A minibinder for a putative phage head-tail adaptor from Weissella

A tryptophan sits on one strand of our target, a putative phage head-tail adaptor from Weissella. Around it lie arginines and several loops, including the start of the chain, and across this site a 72-residue minibinder lays its third and fourth helices. Every structure and binding effect I describe comes from computation, not measurement.

Here is the target: MSPIEYNKRLSFGTFSTTTNPNTGGPVQAFVPKFTVWGQIRRRTMAYNYSVIANGLTDTQDVVIRHNKAVNDSLIMVMDNERYEIKNVSPDETQGFNKQDILTVQKVNKTGK

And here is the starting binder: MTLEEAIARLNPRDQRRVRRFFRALRRGGYSAAEGKRRIFAQVARFNSDELDGAGPAELFDALQDALIAAYQ

Folding the sequences together gives this model.
């Protein structure tokens, strides 16, 4: 069994509201707090149908090394896209190489 | 964190393993992209070989960051 390669850069943080210098209107800005490496988990077709049947459309799974600081109150940024964390499935076994599975959904699908 | 700082957080056996890997990686003269790919794979193997879980997850993330930065 090949080891899991954590090769995708993930940033976790919060939103703040700033002013658009061109329009003077409010704009949300991402304020990063920390970064980790993760892996995009591919879903089987059967699992994806189950996710969609439960109303979790346009979500994906991301795997990280177990990290207590990551919770569903944070925003995740991956590839310059903002994601809401819908679920965190921590590895509660007592084994080594613990990992957490994050179910994430893009924020602001229009006007990225 | 520098590579030496990240390595210093490891036990002596792992320090030797990481230094040996990085020396071989530099000797290989790989491109930045290929070097990075090799770093991802090797850190995954280091992570799976640590049986007692002594290092926190943050340790391996930091080591991976430091290796990539030092190779570029």
């Amino acid at each position: 069994m090949s080891p899991i390669e954590y090769n995708k850069r993930l940033s976790f943080g919060t939103f703040s509201t700033t002013t658009n210098p061109n329009t003077g209107g409010p704009v949300q800005a991402f304020v990063p707090k920390f970064t980790v490496w993760g892996q995009i988990r591919r879903r089987t077709m059967a699992y994806n149908y189950s996710v969609i049947a439960n109303g979790l459309t346009d979500t994906q799974d991301v795997v990280i090394r177990h990290n207590k600081a990551v919770n569903d109150s944070l925003i995740m940024v991956m590839d310059n896209e903002r994601y809401e964390i819908k679920n965190v499935s921590p590895d509660e076994t007592q084994g080594f190489n613990k990992q957490d599975i994050l179910t994430v959904q893009k924020v602001n699908k229009t006007g990225k | 964190m520098t590579l030496e700082e990240a390595i210093a957080r490891l036990n002596p056996r792992d320090q030797r393993r990481v230094r040996r890997f990085f020396r071989a990686l530099r000797r290989g003269g790989y491109s930045a992209a290929e070097g990075k790919r090799r770093i991802f794979a090797q850190v995954a193997r280091f992570n799976s070989d640590e049986l007692d879980g002594a290092g926190p997850a943050e340790l391996f993330d930091a080591l991976q960051d430091a290796l990539i930065a030092a190779y570029q």

We begin with D52N+F60Y. The binder's D52, in the loop between those helices, grazes target F96, while F60 on helix 4 rests against target R65. In our computational screen, the pair is predicted to leave binding about unchanged, so the start remains the running best. N52 brushes target F96 and N97, and Y60 still lies on R65, probably because tyrosine offers much the same ring.

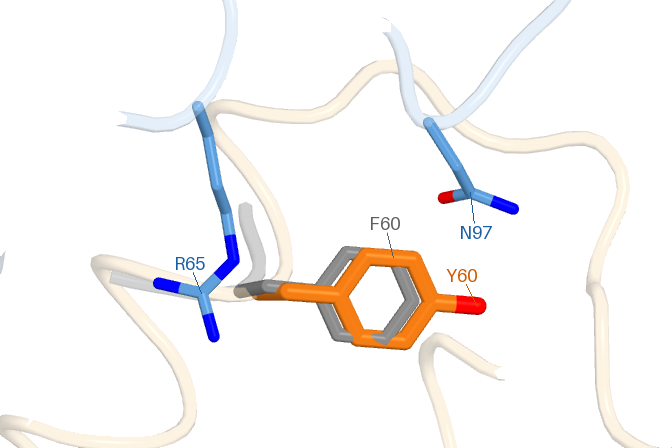
F60Y beside target R65 and N97, with the old side chain gray, the new one orange and target residues blue. Here and below, any dashes link polar atoms that lie close in one sampled model; a bond that most other predictions lack is treated as absent in the text.

Round two is A44W, on helix 3, where the alanine nestles against target P3 and E5. When it enters the running best, predicted binding declines sharply. No reliable bound arrangement emerges, and I suspect there is too little room for an indole ring.

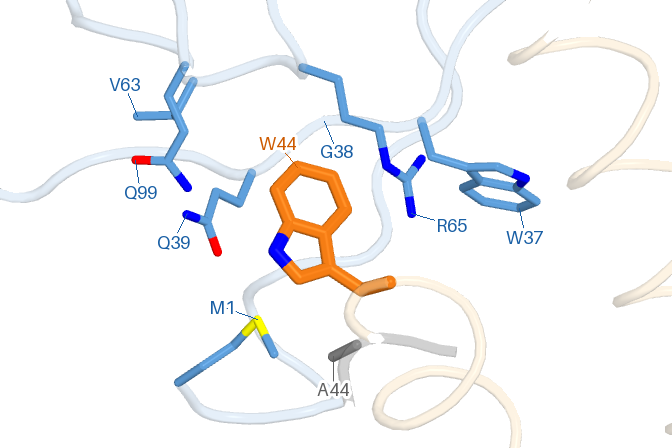
A44W with surrounding target residues, including M1, W37 and R65.

Round three tries F60E+D61M on helix 4. F60 leans on target R65, while D61 forms a salt bridge with that arginine and touches target V36 and W37. The computed expectation is that binding weakens greatly, and the binder cannot be placed with confidence. Losing the ring, the salt bridge or both could be responsible.

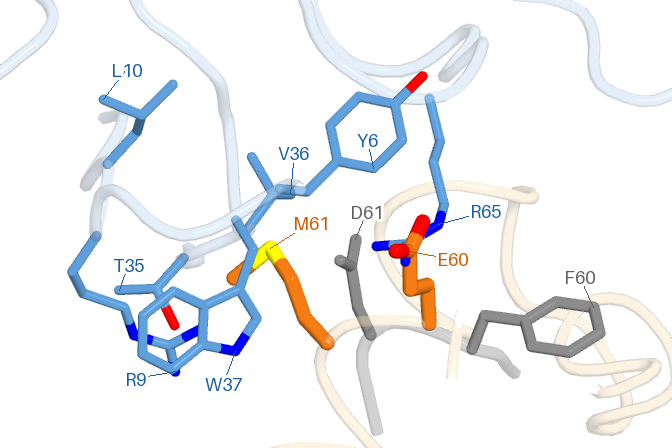
F60E+D61M laid onto the earlier pose, near target R9, V36, W37 and R65.

In round four, L51M+D61Y replaces the same aspartate along with a loop leucine that sits against target F96. Set against the running best, this variant is at a large predicted disadvantage, with no dependable structure to inspect. Trading an acid for a bulky neutral ring beside target R65 seems the harsher change, but the edits are not tested apart.

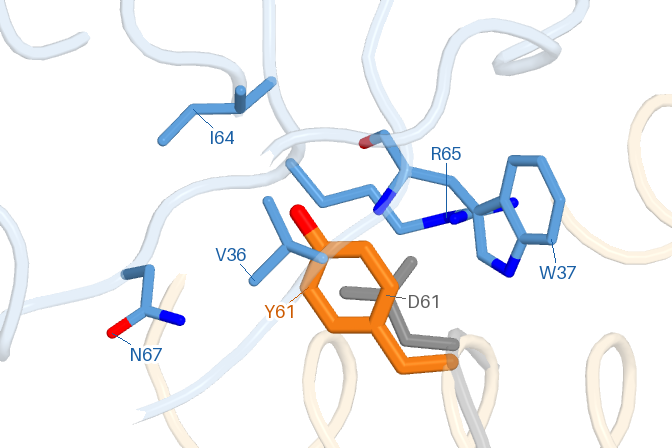
D61Y laid onto the earlier pose, near target V36, W37 and R65.

Round five is A57G+Q64S, both on helix 4. A57 touches target R65 and H66, while Q64 lies against target W37 and hydrogen-bonds to the backbone of target Y6. The variant is predicted to be a weaker binder than the running best, and its placement is uncertain. Glycine may loosen the helix, and serine may be too short to reach the glutamine's partners.

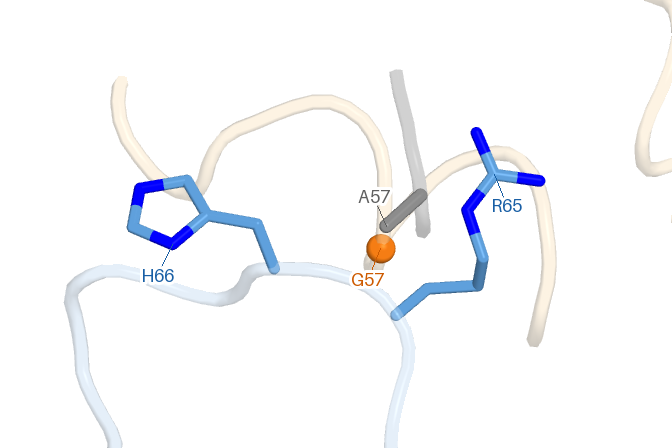
A57G beside target R65 and H66.

Round six brings S48H+D61E. S48, on helix 3, touches target P3, and D61 is our acid beside target V36, W37 and R65. In the screen, the pair is predicted to strengthen binding, and it becomes the running best. H48 keeps the P3 contact, settles against target M1 and hydrogen-bonds to its backbone. E61 retains the aspartate's partners, adding a salt bridge to target R9 and a hydrogen bond to the W37 backbone. Extra reach plausibly helps at both positions, though I cannot divide the credit.

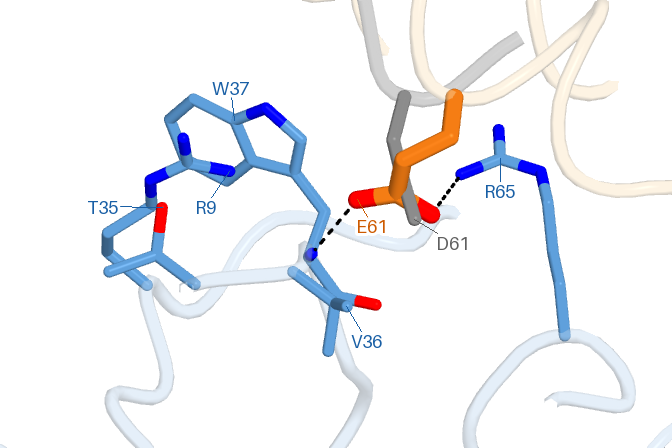
D61E among target R9, T35, V36, W37 and R65.

Round seven, A54D, changes a loop alanine that has no lasting contact with the target. When it is introduced, modelled binding holds steady, and the edit is set aside. The aspartate only skims target F96, so its charge apparently finds no partner here.

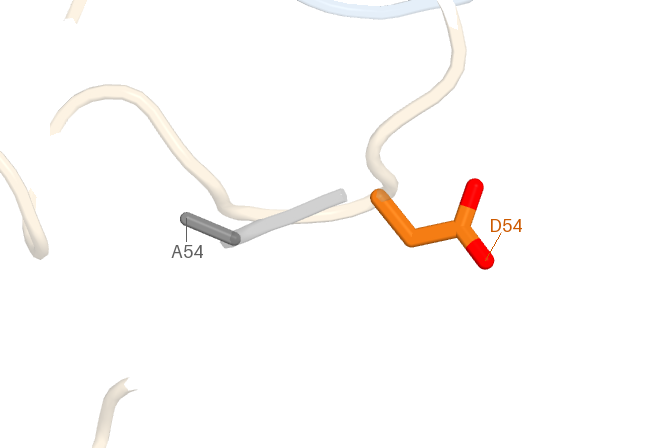
A54D with the old binder laid onto the new pose and no target residue close enough to draw.

Round eight is Q64M+D65I on helix 4. Besides meeting target Y6 and W37, Q64 now hydrogen-bonds to target R65. D65 pairs its charge with target R9 and hydrogen-bonds to W37. The expectation from modelling is far weaker binding, with no convincing complex. Both replacements are nonpolar, so the likely cost is the loss of that polar network.

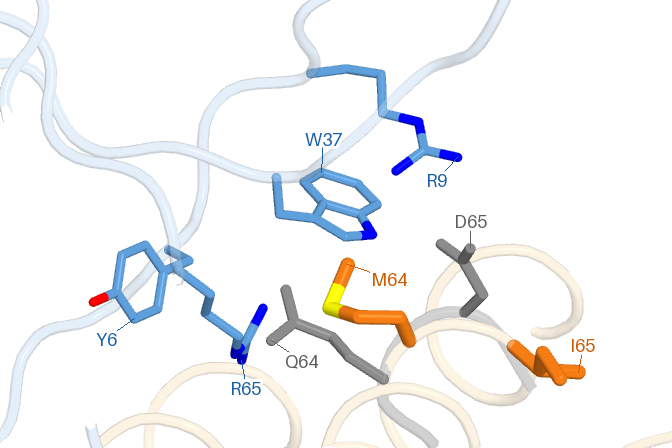
Q64M+D65I laid onto the earlier pose, near target Y6, R9, W37 and R65.

In round nine, N47E replaces a helix 3 asparagine that hydrogen-bonds to target R65 and N97. Against the running best, the predicted advantage goes to the variant, and we carry it forward. E47 lies along R65 and forms a salt bridge with it. A full negative charge presumably suits the arginine better than a neutral amide, even though binder I68 loses contact with target W37.

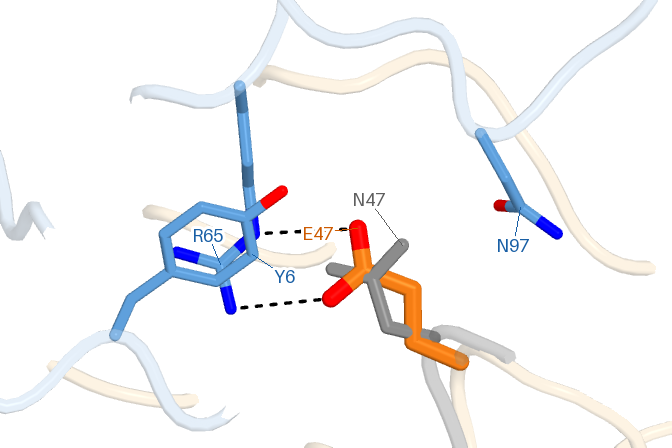
N47E beside target Y6, R65 and N97.

Round ten, A44I, returns to the alanine facing target P3 and E5. This variant is predicted to be a much weaker binder than the running best, and it has no trustworthy placement. Isoleucine is smaller than tryptophan yet fares similarly, which suggests a very tight space.

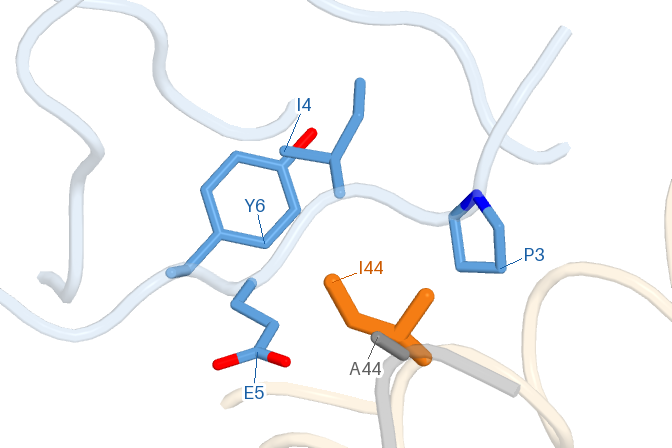
A44I laid onto the earlier pose, near target P3, I4, E5 and Y6.

Round eleven is A54D+G55Y, at two loop positions that make no consistent contact with the target. Our screen predicts stronger binding, and both edits join the running best. D54 now forms a salt bridge with target K98, while Y55 finds no regular partner. Recall that A54D alone was a tie. Perhaps replacing the flexible glycine helps aim the aspartate, but N47E has also arrived since then, so the tyrosine's role is not isolated.

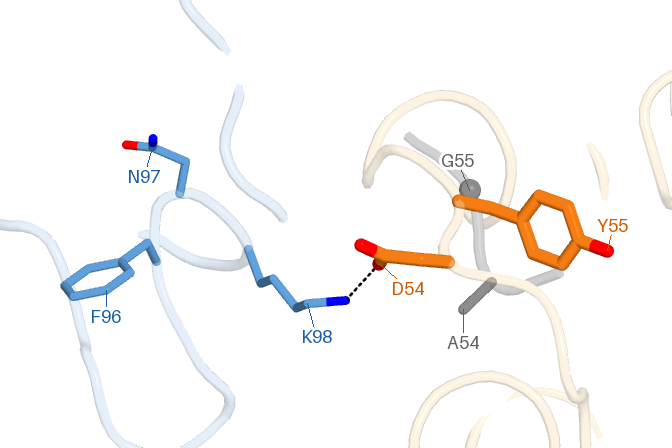
A54D+G55Y with target F96, N97 and K98.

Round twelve, F40W, enlarges a helix 3 ring that rests on target N7 and W37. With it in place, predicted binding stays about level, and we keep phenylalanine. W40 touches the same residues, while binder K36 loses its contact with target W37. The larger ring seems to fit without adding anything.

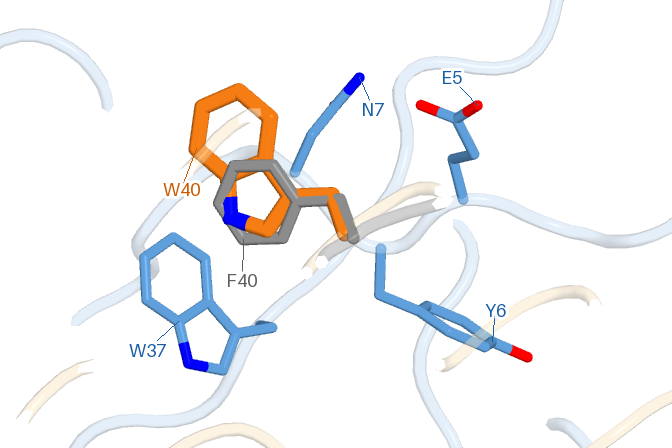
F40W beside target E5, Y6, N7 and W37.

Round thirteen, F40L+Q64A, changes that same phenylalanine along with the glutamine that meets target Y6, W37 and R65. Here the calculation points to weaker binding. L40 still reaches target N7 and W37, but A64 loses the hydrogen bonds and hardly meets W37. Binder K36 and A44 also slip from target W37 and P3, respectively, although D54 gains target F96 and E61 regains a salt bridge to target R9. I suspect the missing glutamine, but the leucine may contribute.

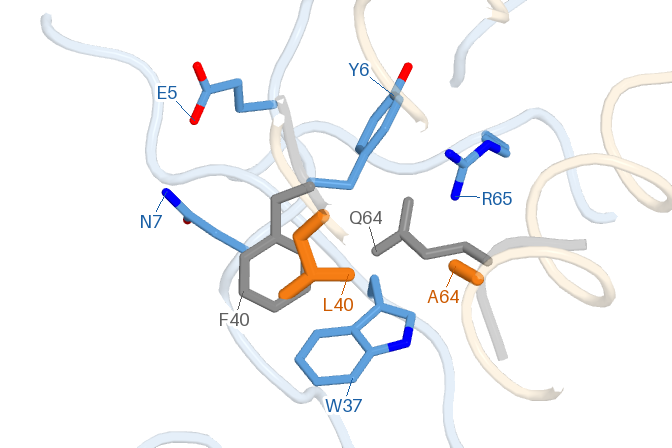
F40L+Q64A among target E5, Y6, N7, W37 and R65.

Round fourteen is E47R, at the glutamate paired with target R65. In this comparison the running best holds a large predicted advantage, and the variant yields no credible bound structure. The likely reason is that a salt bridge gives way to repulsion between arginines.

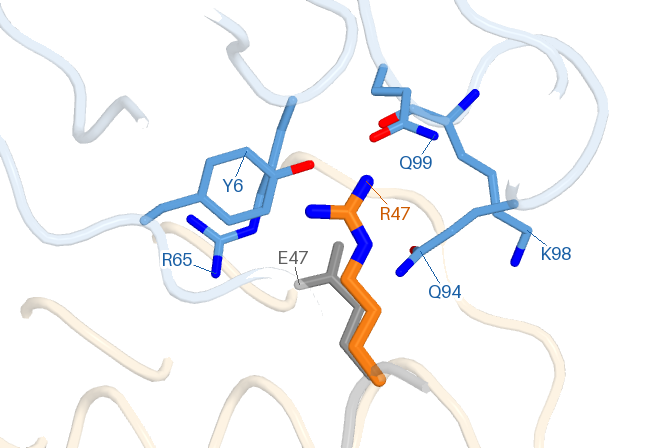
E47R laid onto the earlier pose, near target Y6, R65, Q94 and K98.

In round fifteen, F40Y+F60W swaps the ring on target N7 and W37 and the ring on target R65. The variant is predicted to bind about as well as the running best, which stays as it is. Both new rings keep their partners. Binder E61 gains contacts with target R9 and W37, while K36 leaves W37 and Q64 loses its bond to R65. Both positions appear to accept a range of aromatics.

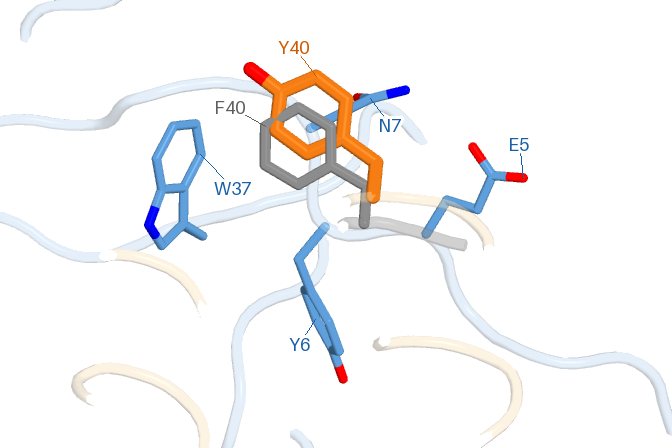
F40Y beside target E5, Y6, N7 and W37.

Round sixteen is Y55E+F60E, replacing the loop tyrosine, which has no stable target contact, and the phenylalanine on target R65. The screen predicts much weaker binding and gives no clear bound arrangement. Both variants containing F60E fare badly, hinting that this position needs a ring more than a charge, though each carries a second edit.

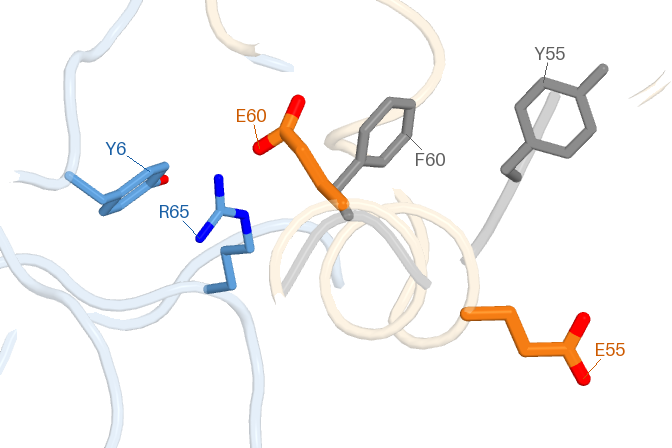
Y55E+F60E laid onto the earlier pose, near target Y6 and R65.

The best design overall is therefore the one from round eleven, carrying N47E+S48H+A54D+G55Y+D61E. It is predicted to bind far better than the start, and its interface is modelled with confidence.

Here is its sequence: MTLEEAIARLNPRDQRRVRRFFRALRRGGYSAAEGKRRIFAQVARFEHDELDGDYPAELFEALQDALIAAYQ

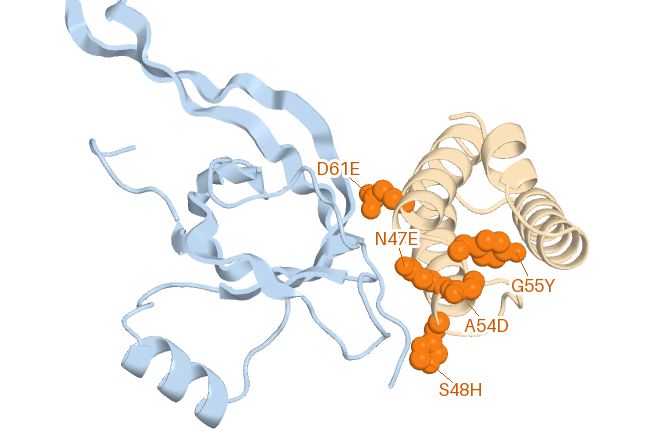
The whole final complex, with the target pale blue, the binder pale orange and side chains that differ from the start as orange spheres.

So what does this target want? The predictions favor a binder that surrounds target W37 and R65. Against W37 they place binder K36, F40, Q64 and I68, with hydrogen bonds from E61 and D65. Around R65 they favor glutamates at binder positions 47 and 61 and an aromatic ring at 60. Phenylalanine, tyrosine and tryptophan all appear acceptable at 40 and 60. The preferred design also keeps Q64 for its hydrogen bonds and D65 opposite target R9. At the edges, it has H48 against the start of the target chain and D54, beside Y55, reaching target K98, though each of these arrived in a paired edit.

The predictions argue against bulk at binder position 44, where alanine fits, and against a positive charge at 47. With less certainty, since those edits came in pairs, they also discourage removing the acids at 61 and 65, putting an acid at 60 or glycine at 57, and making 64 short or nonpolar.